Mutating a nanobody against a bacterial cation transporter

The target was a cation transporter from Bacillota, possibly a single domain of it. The site was a patch of loops, edged by strands and helices.

Target sequence: MKKETLEVTGMTCAACAKAVERHVNKVPGVVSANVNLATERLTVEYDETAAGISDIYEAVKKAGYGIREIQKKGRLSYP

Starting nanobody: EVQLQESGGGLVQAGGSLRLSCAASGSIDNFLILGWYRQAPGKQREVVAVIVSNGRINYVDSVKGRFTISRDNAKNTVYLQMNSLKPEDTAVYYCNVYWRTDPNEPEWGKGTLVTVSS

All structures and effects on binding were computed, the effects being judged from how each modelled interface was rated, and nothing was measured. Numbering is sequential along each chain, not an antibody scheme. Each mutant was built on the incumbent, the best design so far, and compared with it.

The first mutant, V50I/V52I/R56G, altered the nanobody's CDR2. Val50 grazed target Pro28 and Gly29, Val52 rested on target Val31, and Arg56 hydrogen-bonded to target Asn25 and the backbone of Asn25, Val30 and Val31. It ranked far lower and could not be placed reliably on the target. Glycine cannot replace arginine's hydrogen bonds, a plausible cause, although the larger isoleucines may have contributed.

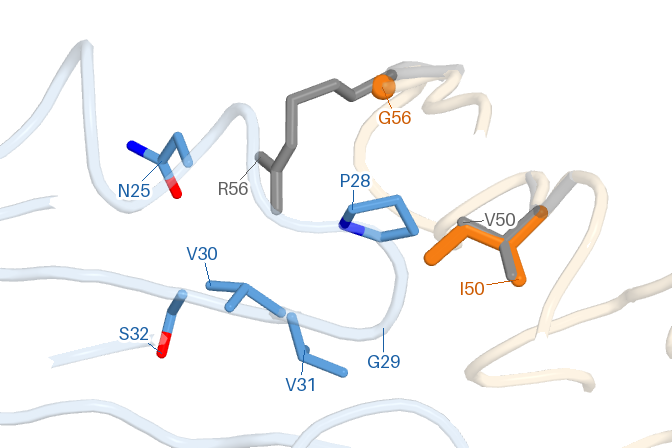
R56G and V50I overlaid on the earlier pose near Asn25, Pro28 and Val31, with old side chains gray, new ones orange and target residues blue. Only one of the repeated predictions is pictured each time, with dashes for its possible hydrogen bonds; the description keeps to bonds found in a majority of the models.

Y59S/Y98D replaced two tyrosines. Tyr59 in CDR2 brushed target Pro28, while Tyr98 in CDR3 lay against target Met1 and Asp47, hydrogen-bonding to the latter. The pair was predicted to be severely damaging, leaving no dependable binding mode. An aspartate facing Asp47 would probably be repelled.

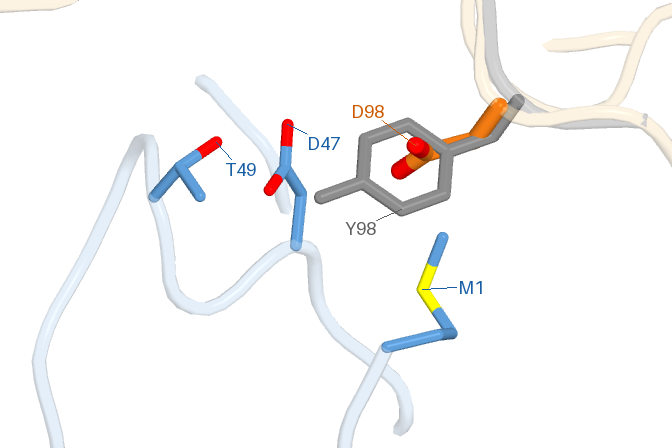
Y98D overlaid on the earlier pose near target Met1, Asp47 and Thr49.

I33M changed a CDR1 residue that touched target Gly29 and Val31. This mutant was expected to be a stronger binder and became the incumbent. Methionine kept those contacts and also reached target Asp47, perhaps because its flexible chain settled more closely against the surface.

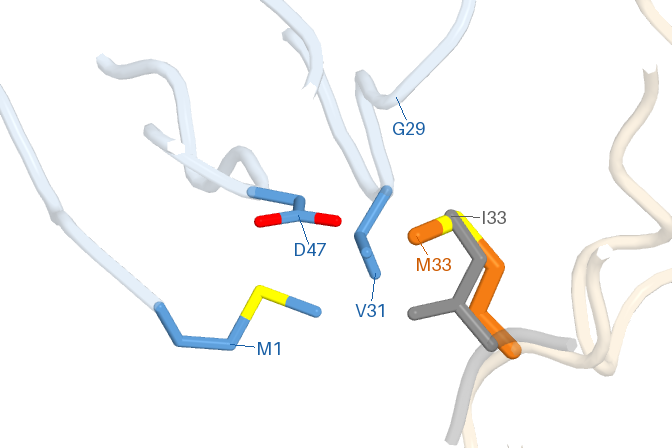
I33M with target Gly29, Val31 and Asp47.

M33Y/V52K/R56N replaced that methionine, the valine on target Val31 and the arginine bonded to the target's backbone. It came out far behind in the prediction, with its position uncertain. Lysine brought charge to a nonpolar contact, asparagine has less reach than arginine, and tyrosine added bulk. Any of these could have been responsible.

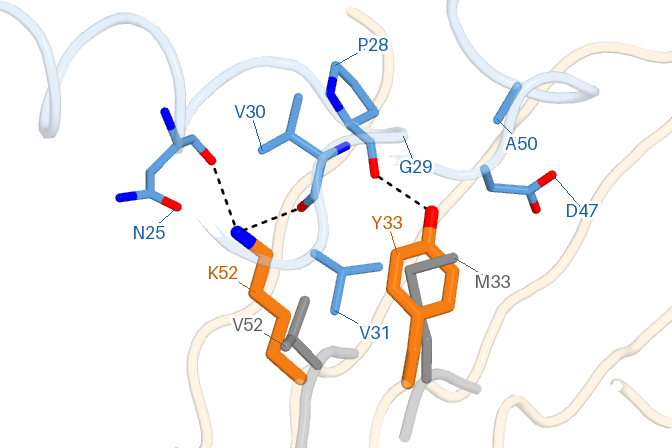
M33Y and V52K near target Gly29, Val31 and Asp47.

In L32W/Y59V, the outgoing CDR1 leucine touched target Met1 and Val31, and the tyrosine only skimmed target Pro28. Predicted binding diminished sharply, and no reliable complex emerged. Tryptophan may have been too large, but the loss of Tyr59 could also have mattered.

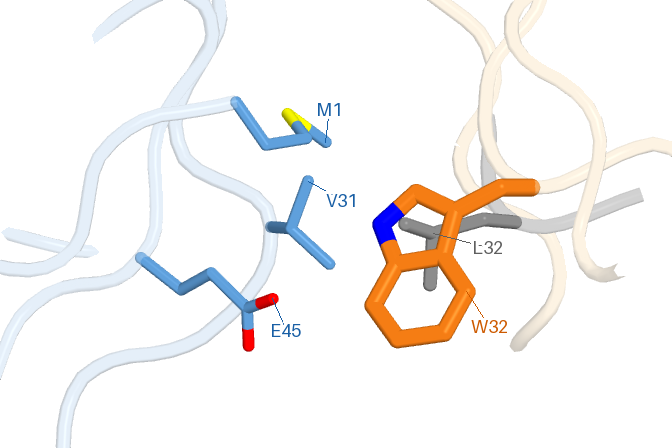
L32W near target Met1, Val31 and Glu45.

P106E replaced a CDR3 proline that had no lasting contact with the target. The mutant ranked far lower and lacked a trustworthy pose. The contacts did not explain this, although removing a proline and adding a charge can both alter a loop's behavior.

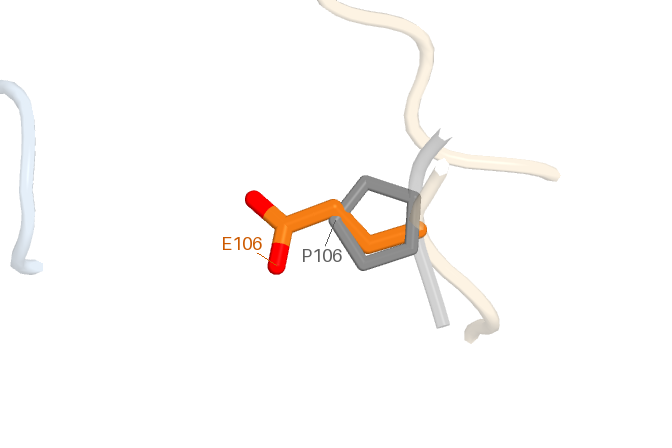
P106E, with no target residue close enough to be drawn.

M33R/Y98R put arginines at two positions that touched target Asp47, with Met33 also meeting target Gly29 and Val31, and Tyr98 meeting target Met1. It was expected to be a much weaker binder, and its placement was unresolved. Arginine might complement Asp47, but at position 33 it would also bring charge to a largely nonpolar patch.

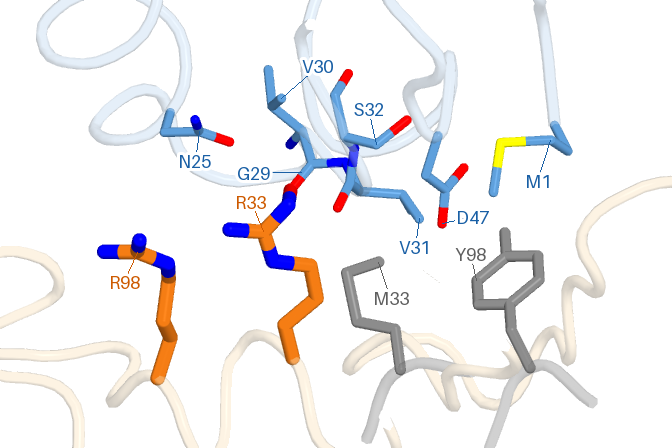
M33R and Y98R near target Met1, Val31 and Asp47.

Y98R alone exchanged the tyrosine beside target Met1 and Asp47. It was predicted to be tolerated, with about the same rank, so the incumbent stayed. Arg98 kept those contacts and formed salt bridges with target Asp47 and Glu48. Nanobody Asn58 also reached target Val27, and nanobody Asn104 hydrogen-bonded to the Met1 backbone. Exposed salt bridges often gain little because their charges must shed water. The result suggested that the previous loss came from M33R, alone or in combination.

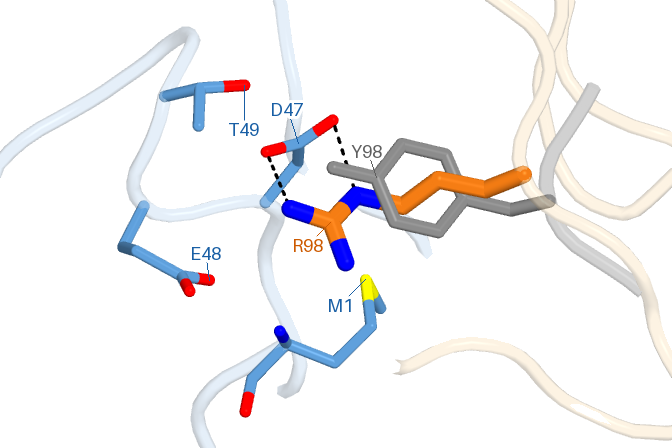
Y98R with target Met1, Asp47, Glu48 and Thr49.

D29S removed a CDR1 charge that made no steady target contact. The prediction was essentially unchanged, and the mutation was not kept. Serine also stayed clear of the target, and nanobody Leu32 lost touch with target Met1 at no evident cost.

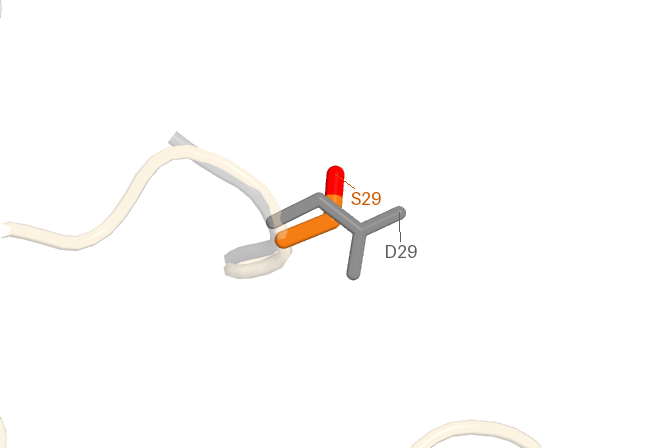
D29S, with no target residue near enough to be shown.

M33Y/L34M/Y98R changed both Met33 and Tyr98, which shared target Asp47, along with CDR1 Leu34, which had no persistent contact. It came out behind in the prediction. Tyr33 touched target Gly29 and Asp47 but no longer Val31, Met34 stayed off the target, and Arg98 formed a salt bridge with Asp47. Nanobody Tyr37 and Asn104 gained hydrogen bonds, while Leu32 lost target Met1. Since Y98R alone was neutral, suspicion fell on the bulky tyrosine or on M34's effect on the nanobody's own packing.

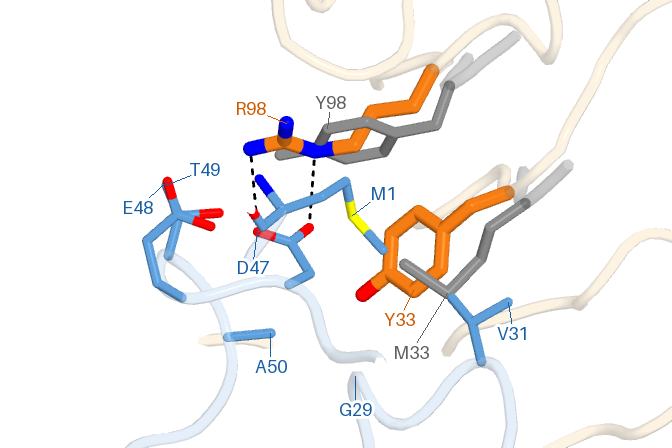
M33Y and Y98R with target Met1, Gly29, Asp47 and Glu48.

V50S/V52M replaced the CDR2 valines, one lightly touching target Gly29 and the other set against target Val31. The pair was predicted to diminish binding greatly, and no convincing arrangement was found. Compact, branched side chains may suit this surface better than polar serine or long methionine.

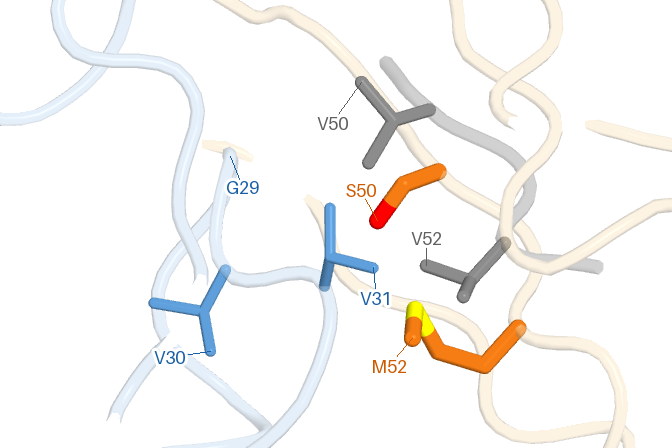
V52M and V50S near target Gly29, Val30 and Val31.

Y98R/T101S/P106E altered CDR3, where Tyr98 contacted target Met1 and Asp47, and Thr101 and Pro106 had no steady partners. The combination was predicted to boost binding and became the incumbent. Arg98 kept its hold on Met1 and formed a salt bridge with Asp47. Both Arg98 and Glu106 hydrogen-bonded to target Thr49, although Glu106 sat near the like charge of Asp47. Ser101 made no lasting contact. Nearby, nanobody Tyr37 lost its hydrogen bond to Asp47 but met Thr49, while Val50 and Asn58 gained contact with target Pro28 and Val27, respectively.

Y98R alone had been neutral and P106E alone severely damaging in the prediction, so context mattered. Arginine may have offset the glutamate's charge, but a role for T101S could not be excluded.

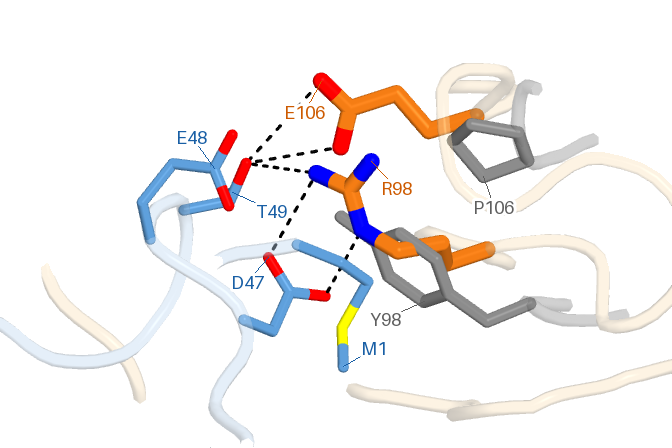
Y98R and P106E with target Met1, Asp47, Glu48 and Thr49.

M33I restored the original residue in place of a methionine that now touched target Gly29 and Asp47. It ranked about level and was not adopted. Isoleucine kept those contacts and added target Val31. Methionine's earlier advantage had apparently depended on the old CDR3.

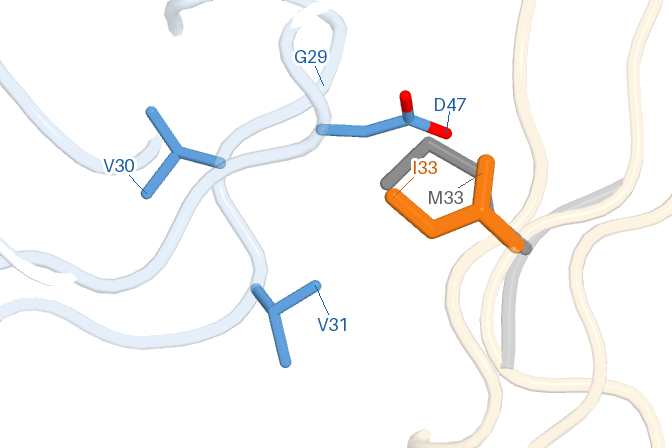
M33I with target Gly29, Val31 and Asp47.

M33Y/P103G/N104S replaced the same methionine, CDR3 Pro103, which rested on target Met1, and Asn104, which had no stable partner. The mutant fell far behind in the prediction and could not be docked with confidence. Glycine may have loosened the loop and given up the Met1 contact, and tyrosine was again a suspect.

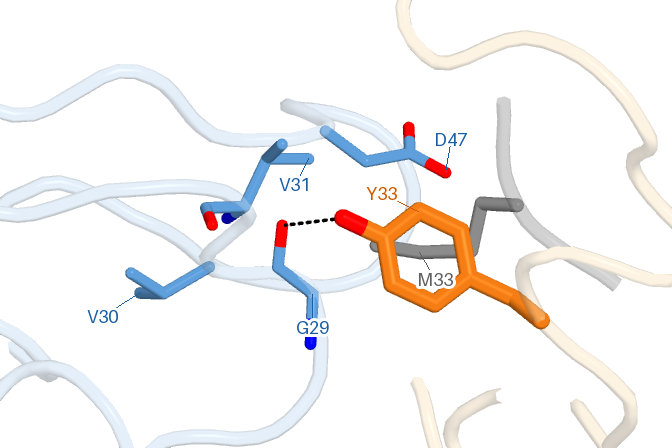
M33Y near target Gly29, Val31 and Asp47.

M33V/N54S shortened the residue on target Gly29 and Asp47, together with a CDR2 asparagine that just reached target Val31. It ranked higher and became the incumbent. Val33 touched only Asp47, Ser54 made no steady contact, and Arg98 gained a salt bridge with target Glu48. Smaller side chains may have let the surfaces settle together, but neither mutation could be credited separately.

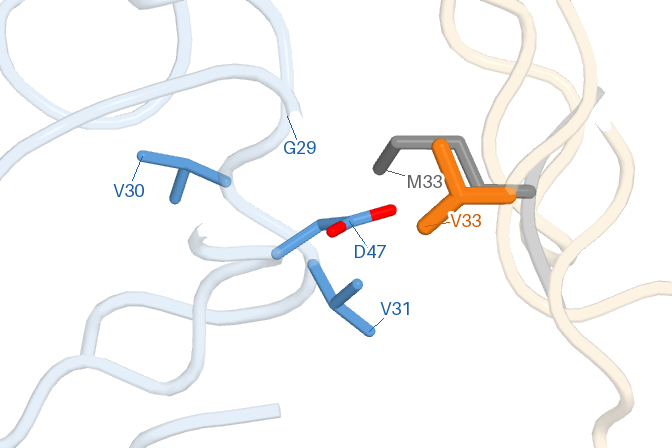
M33V with target Gly29, Val31 and Asp47.

V52I/R98Q/P103L changed the valine on target Val31, the proline on target Met1, and the arginine engaging target Met1, Asp47, Glu48 and Thr49. It was expected to be a far weaker binder and had no well-defined pose. Neutral glutamine cannot form salt bridges and may have left the nanobody's Glu106 uncompensated beside Asp47, though the other mutations could share the blame.

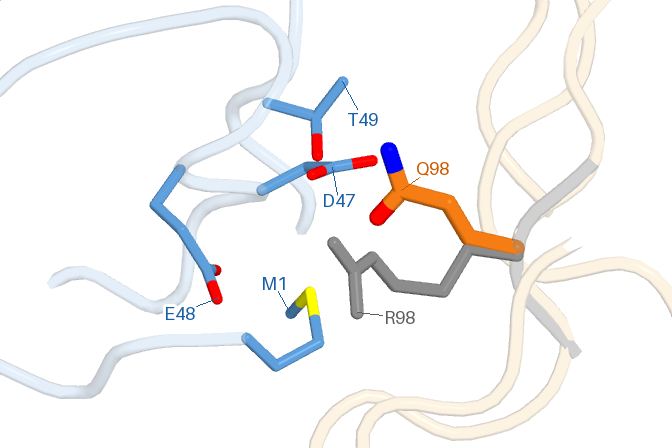
R98Q overlaid on the earlier pose near target Asp47, Glu48 and Thr49.

V50F/R56N replaced the valine against target Pro28 and the arginine bonded to target Asn25, Val30 and Val31. The mutations were predicted to be highly damaging, and the complex was left uncertain. Phenylalanine may have crowded Pro28, while asparagine was probably too short to preserve the hydrogen bonds.

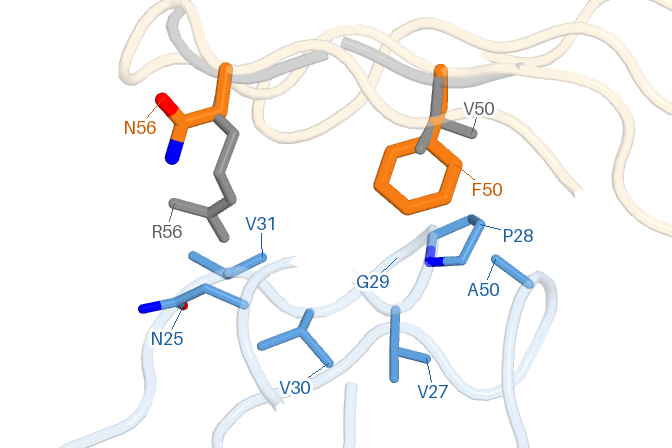
R56N and V50F overlaid on the earlier pose near target Asn25, Pro28 and Val31.

The best design overall carried I33V/N54S/Y98R/T101S/P106E. It ranked far higher than the starting nanobody, and its interface was predicted with confidence.

Final nanobody: EVQLQESGGGLVQAGGSLRLSCAASGSIDNFLVLGWYRQAPGKQREVVAVIVSSGRINYVDSVKGRFTISRDNAKNTVYLQMNSLKPEDTAVYYCNVRWRSDPNEEEWGKGTLVTVSS

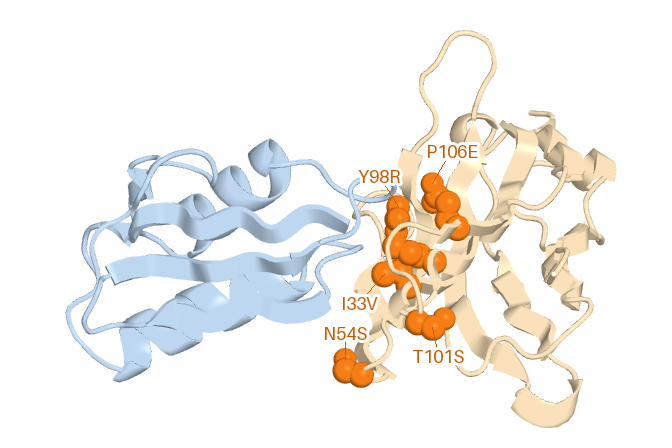
The final complex, with the target pale blue, the nanobody pale orange and side chains that differ from the start as orange spheres.

The predictions favored a binder that covered the target's Pro28 to Val31 stretch with modest nonpolar side chains, here Leu32, Val50, Val52 and framework Val47. They favored keeping the binder's Arg56, whose long side chain reached the target backbone, with Asn58 bonding to the Asn25 backbone beside it. Every mutant that altered position 50, 52 or 56 ranked far lower, although none did so in isolation. Binder position 33 accommodated valine, isoleucine or methionine, whereas tyrosine and arginine appeared only in lower-ranked combinations.

At the target's acidic Asp47 and Glu48, the predictions favored a long hydrogen-bond donor at binder position 98, either tyrosine or arginine. In the best design, the binder's Pro103 covered target Met1, and its framework Tyr37 and Trp108 met target Thr49. Glu106 was favored only alongside Arg98 and Ser101. The changes to avoid, on this computed evidence, were added bulk against the nonpolar stretch, shortening Arg56, and an unbalanced negative charge near target Asp47.